Side-chain variants of a minibinder against Brevundimonas adenylate kinase

The target was adenylate kinase from Brevundimonas: MNLILFGPPAAGKGTQAKRLVEERGMVQLSTGDMLRAAIASGSELGLKVKDVLARGDLVTDEIVIALIEARLPEAEAAGGAIFDGFPRTVAQAEALDLMLAKCGAKIDSVIRLKVDDAALTDRIGKRFAEQGRADDNPETFKDRLAVYNRQTAPLLPYYADQGKLTEVDGMGDIAAVAAAIDAALDA

The starting design was a minibinder of 67 residues: SLFEEHRATAARLPRLSDREVLLGLYDLQELIEDIRELRGEAARQEALRIFREAFEAHKRYKAAAAQ

Modelled complex:
């Protein structure tokens, strides 16, 4: 089972991904975590990442896809993959689909956590006023939410046209959201 | 704002270890793409300049510390 989980910041996406790792044995493929591991390992791909960044260049989609491809056997031997941080564009989604197809795999399910943006913004604003956490800065949170909405907008129809998209209510408590995700995965 | 976060993150990198700087550079790359999405190509180019300067500042920091 290869899953993409879309959810805006503060929607509890991380909590649900952690639960799926723990309960279904899924492997979370976080772009940042894979890069950190590659750099630490000294692998050929890790050395390439180090060289690119040290030149002041950006890590390419081809490198990210190579990192994912290297992790697929582990994920397939377990409960499957949860994709996090990639794809973020239709071009990246197309490139990912091409690589998966060459490996005899595909994205099986895309789940979007639907939320009330105003309610999330209010919750974060109250938490920032009470706790002062840098992650809760309202201006930065609004920027992150706007990025999420703009990037996800073309990705939703891309996967919906393939019959892969399920939208679930993300505003319930953790257990209600978990049950809706499980229902979508088991359908 | 994301741009303020980008500037602040870049400012912390030069004094870190080589490995930590490389990891921080990737974090900045993710912010560059988000900044482009919100504020367009001109903002992306400024964010990219800051990204590149962070690694150059790290090299200068290392050179000064070696003396």
């Amino acid at each position: 089972m290869n899953l993409i989980l879309f959810g805006p910041p503060a929607a509890g996406k991380g909590t649900q991904a952690k639960r799926l790792v723990e309960e279904r044995g899924m492997v979370q493929l976080s772009t940042g975590d894979m890069l950190r591991a590659a750099i630490a390992s000294g692998s050929e791909l890790g050395l390439k990442v180090k060289d690119v960044l040290a030149r002041g260049d950006l890590v390419t989609d081809e490198i990210v896809i190579a990192l994912i491809e290297a992790r697929l056997p582990e994920a397939e031997a377990a409960g499957g993959a949860i994709f996090d941080g990639f794809p973020r564009t239709v071009a990246q989604a197309e490139a990912l689909d091409l690589m998966l197809a060459k490996c005899g795999a595909k994205i099986d399910s895309v789940i979007r956590l639907k939320v009330d943006d105003a309610a999330l913004t209010d919750r974060i604003g109250k938490r920032f006023a009470e706790q002062g956490r840098a992650d809760d800065n309202p201006e930065t949170f609004k920027d992150r939410l706007a990025v999420y909405n703009r990037q996800t907008a073309p990705l939703l129809p891309y996967y919906a046209d393939q019959g892969k998209l399920t939208e679930v209510d993300g505003m319930g408590d953790i257990a209600a959201v978990a049950a809706a995700i499980d229902a979508a995965l088991d359908a | 704002s994301l741009f303020e976060e980008h500037r602040a993150t870049a400012a912390r990198l030069p004094r870190l270890s080589d490995r930590e700087v490389l990891l921080g550079l990737y974090d900045l790359q993710e912010l560059i793409e988000d900044i482009r999405e919100l504020r367009g190509e001109a903002a992306r180019q400024e964010a990219l300049r800051i990204f590149r300067e962070a690694f150059e500042a790290h090299k200068r920091y290392k050179a000064a510390a070696a003396q």

All structures and effects on binding described here were computed, and none was confirmed by experiment.

The first design carried L2R, in helix 1 of the binder. L2 had packed against target D143 and R144 and formed a backbone hydrogen bond to D143. The variant was predicted to engage the target far less strongly than the starting sequence, which remained the working design. The complex could not be modelled reliably, so no contacts explained the loss, although a positive charge beside target R144 may have been unfavorable.

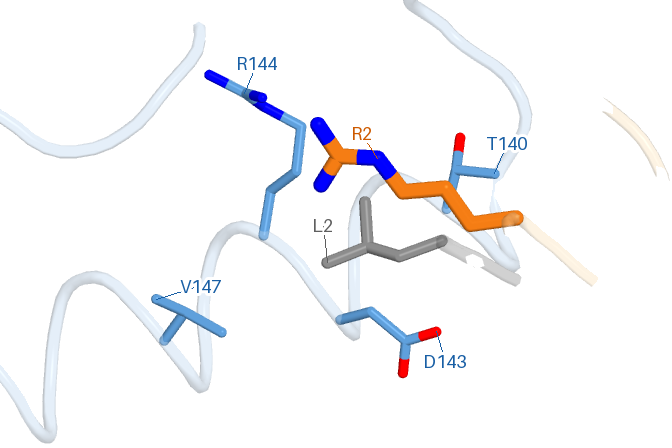
The binder's L2R change is shown with the old side chain in gray, the new one in orange, and target T140, D143, R144 and V147 in blue. Only one of the repeated predictions is pictured each time, with dashes for its possible hydrogen bonds; some don't hold up in repeat predictions, and the text doesn't count them.

F51Y added a hydroxyl to a ring in binder helix 3 that had rested on target L53, G56, D57 and L58. The change was computed to be neutral for binding and was not kept. Y51 still touched target G56 and L58 and hydrogen-bonded to the backbone of D57, but no longer reached L53. The polar contact may have offset the lost packing.

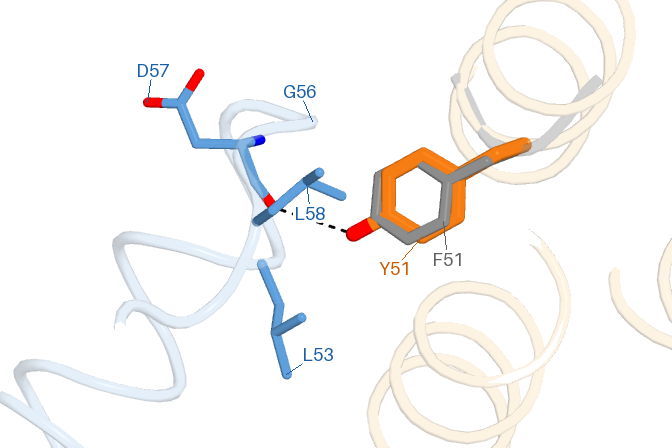
F51Y is shown with target L53, G56, D57 and L58.

S1L altered the binder's N-terminal residue, which had touched target E139 and made a backbone hydrogen bond to T140. The binder showed a loss in predicted affinity, and S1 was retained. L1 lay against target E139 and T140, and its backbone bond moved to D143. A hydrophobic side chain probably suited this polar, acidic patch poorly.

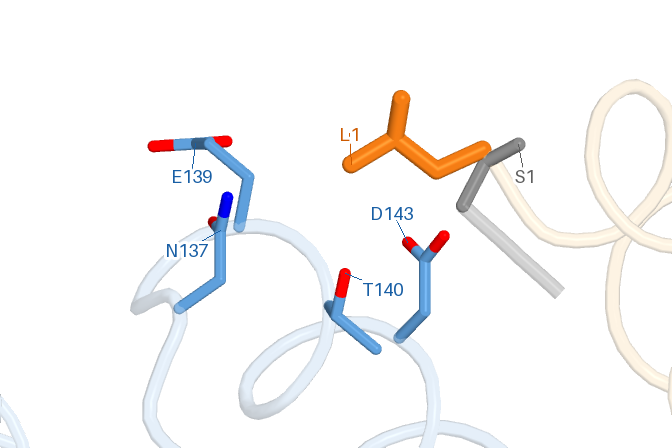
S1L is shown with target N137, E139, T140 and D143.

In binder helix 2, L38Q replaced a leucine that had contacted target D143, A146 and V147. The change was a large setback for modelled binding and was dropped. Q38 touched and hydrogen-bonded to target D143 but left A146 and V147, while binder S1 lost its bond to target T140. The new hydrogen bond apparently could not make up for uncovering a nonpolar patch.

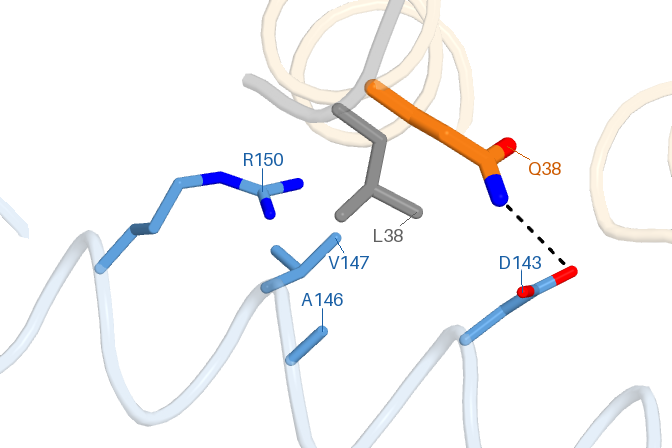
L38Q is shown with target D143, A146, V147 and R150.

D27E lengthened an acidic binder residue that had formed a salt bridge with target R36. The swap was expected to leave an equally good binder and was not adopted. E27 made no consistent contact with the target, which suggested that the salt bridge had contributed little.

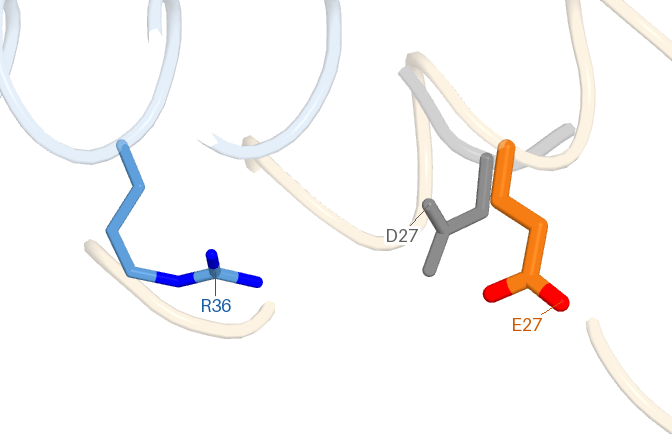
D27E is shown with target R36.

The next design carried R52H. Binder R52 had lain against target G56 and hydrogen-bonded to its backbone. The variant was predicted to bind about as strongly as the working design, which stayed unchanged. H52 only grazed target G56, while binder L22 gained contact with target L53. Either the arginine's hydrogen bond mattered little or the added packing compensated.

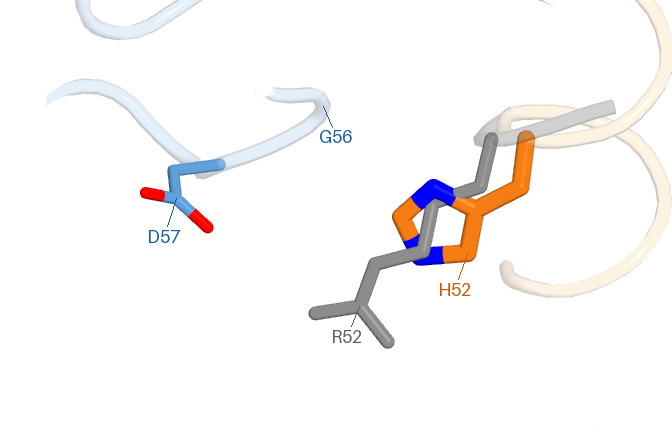
R52H is shown with target G56 and D57.

L2Y placed an aromatic ring where the binder's leucine had met target D143 and R144. It was computed to be strongly detrimental to binding and was discarded. Y2 touched target T140, D143 and R144, but binder S1 lost its hydrogen bond to target T140, and binder E37 its packing against target R150. Taken with L2R, this suggested that the site poorly accommodated side chains larger and more polar than leucine.

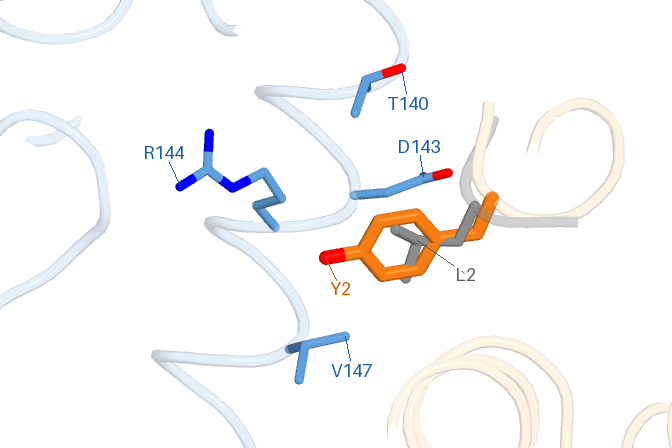
L2Y is shown with target T140, D143, R144 and V147.

L23F enlarged a residue in binder helix 2 that had touched only target R36. The binder gained predicted affinity, and this variant became the working design. F23 reached target I39 as well as R36, binder R19 met target A40, and binder Y26 met target G32. A closer fit along this stretch of the target was the likely source of the gain.

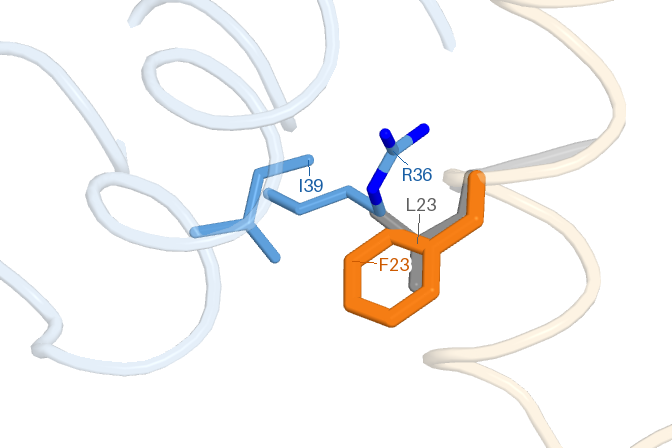
L23F is shown with target R36 and I39.

On the L23F background, Q29F replaced a glutamine that had packed against target L58 and V59 and hydrogen-bonded to the V59 backbone. The change was a setback for predicted binding, so Q29 stayed. F29 lay against target L53, G56, D57 and L58 but left V59. Despite some new contacts elsewhere, binder F51 lost contact with target L58, and binder R52 lost its hydrogen bond to target G56. The ring probably crowded its neighbors while depriving the target backbone of a polar partner.

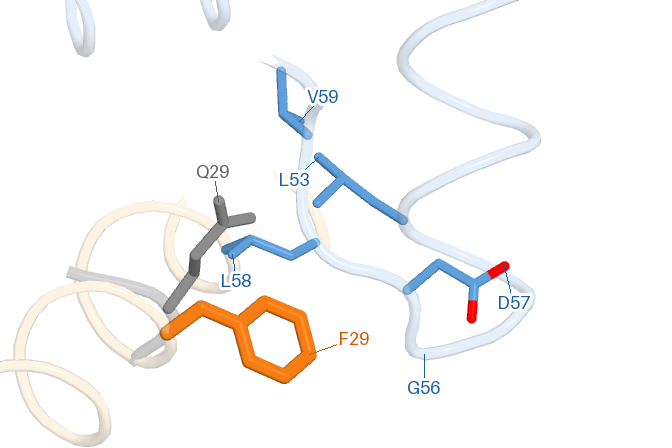
Q29F is shown with target L53, G56, D57, L58 and V59.

Y26L removed a ring from binder helix 2 that had contacted target G32, L35 and V59. The swap was predicted to yield a stronger binder, making L23F/Y26L the working design. L26 settled among target L35, I39 and L53, while binder I32 gained contact with target L58 and binder E37 with target V147. Leucine probably matched this aliphatic cluster better than the bulkier, more polar tyrosine.

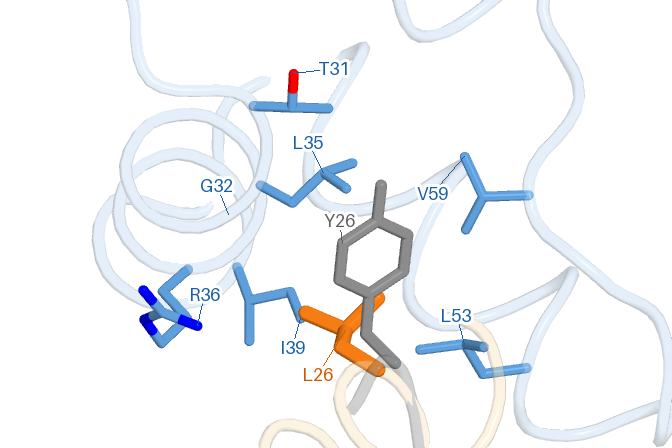
Y26L is shown with target T31, G32, L35, R36, I39, L53 and V59.

F23Y added a hydroxyl to the binder ring that had rested on target R36 and I39. The variant was modelled to engage the target about as strongly as the working design and was not carried forward. Y23 kept those contacts and hydrogen-bonded to the backbone of target R36, but binder L26 lost contact with target I39. These effects may have cancelled.

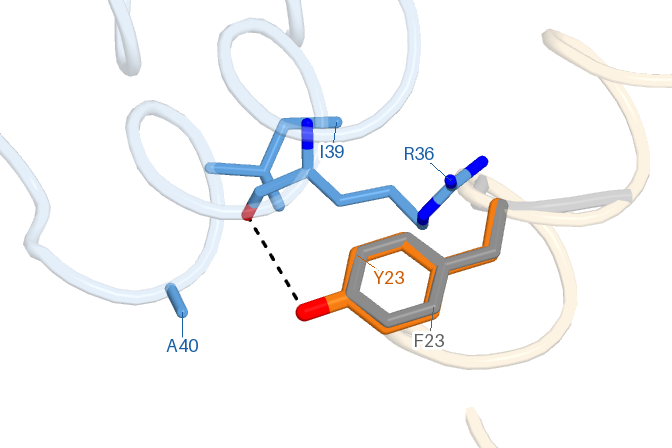
F23Y is shown with target R36, I39 and A40.

E37R reversed the charge of a binder residue that had touched target V147, R150 and Q151 and made a backbone hydrogen bond to R150. The change was predicted to be neutral for binding, and E37 was retained. R37 kept that bond and the contact with target Q151. It also hydrogen-bonded to the backbone of target R88, although repulsion between the arginines may have erased any benefit.

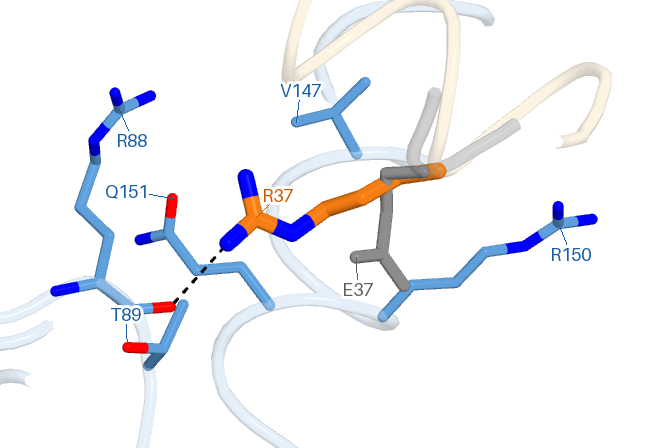
E37R is shown with target R88, T89, V147, R150 and Q151.

F23V put a small, branched side chain in place of the binder ring that had covered target R36 and I39. Computed affinity was on a par with the working design, which kept F23. V23 touched only target R36, which binder L26 now also reached. With L26 already against target I39, a large residue at position 23 may have mattered less than it had beside Y26.

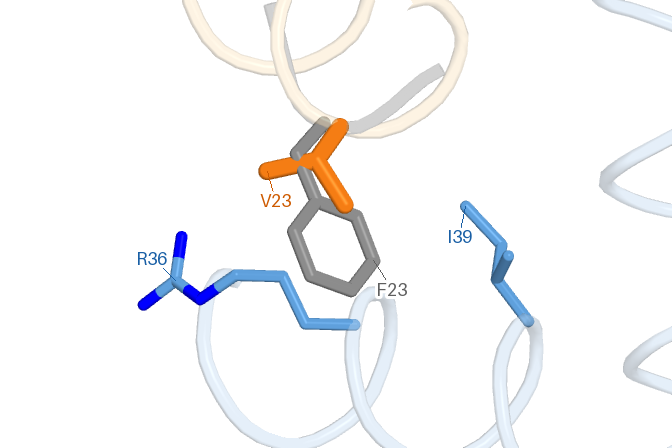
F23V is shown with target R36 and I39.

In binder helix 3, F55V shortened a residue that had contacted target A54. The change improved predicted binding and joined the working design. V55 still touched target A54, binder K59 hydrogen-bonded to that residue's backbone, and binder E33 formed a salt bridge with target R88, although binder L26 left target I39. The smaller side chain may have let the helix sit closer to the target.

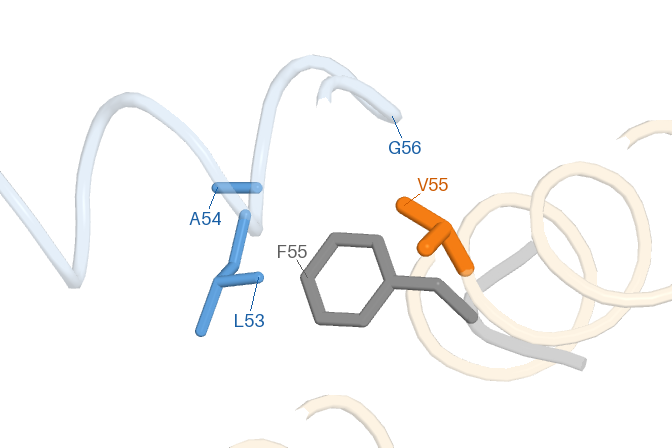
F55V is shown with target L53, A54 and G56.

E5K reversed a charge in binder helix 1, where E5 had formed a salt bridge with target R144. The swap was expected to leave binding about equal to that of the working design and was not kept. K5 found no stable partner on the target, and binder L2 no longer packed against target R144. Contact with that arginine therefore appeared to add little.

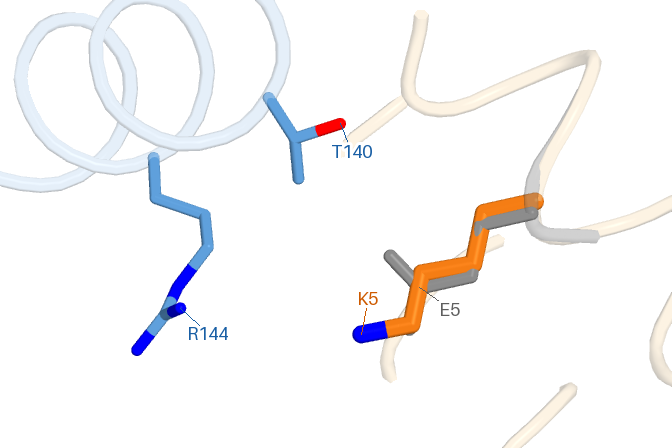
E5K is shown with target T140 and R144.

The best design overall, L23F/Y26L/F55V, was predicted to bind far more strongly than the start and had this sequence: SLFEEHRATAARLPRLSDREVLFGLLDLQELIEDIRELRGEAARQEALRIFREAVEAHKRYKAAAAQ

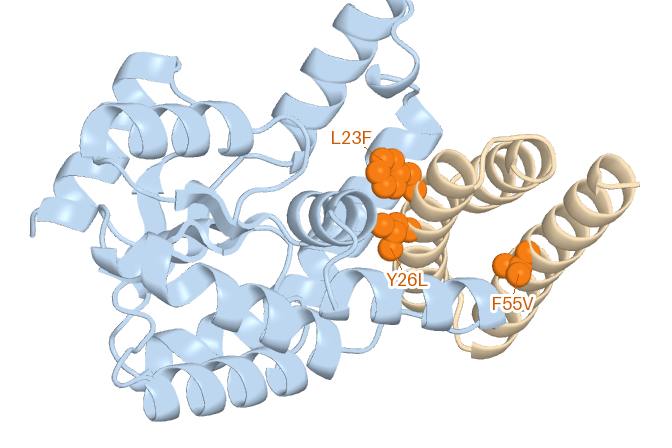
The whole final complex is shown with the target in pale blue, the binder in pale orange, and the side chains changed by L23F/Y26L/F55V as orange spheres.

Taken together, the predictions favored nonpolar side chains sized to their sites on the target. These were leucine at binder position 26 against target L35 and L53, leucine at 38 against target A146 and V147, leucine at 2 beside target D143, and valine rather than phenylalanine at 55 against target A54. At binder position 23, facing target R36 and I39, phenylalanine was preferred to leucine, although tyrosine and valine served about as well as phenylalanine once L26 was present. The favored polar residues were binder Q29, which bonded to the backbone of target V59, and binder S1 at the acidic edge of the site.

The predictions disfavored arginine or tyrosine at binder position 2, glutamine at 38, and the hydrophobic replacements tried at 1 and 29. Changes at binder positions 5, 27, 37, 51 and 52 were tolerated, even where they removed a salt bridge or reversed a charge. New side-chain hydrogen bonds brought no predicted gain when they came at the cost of packing.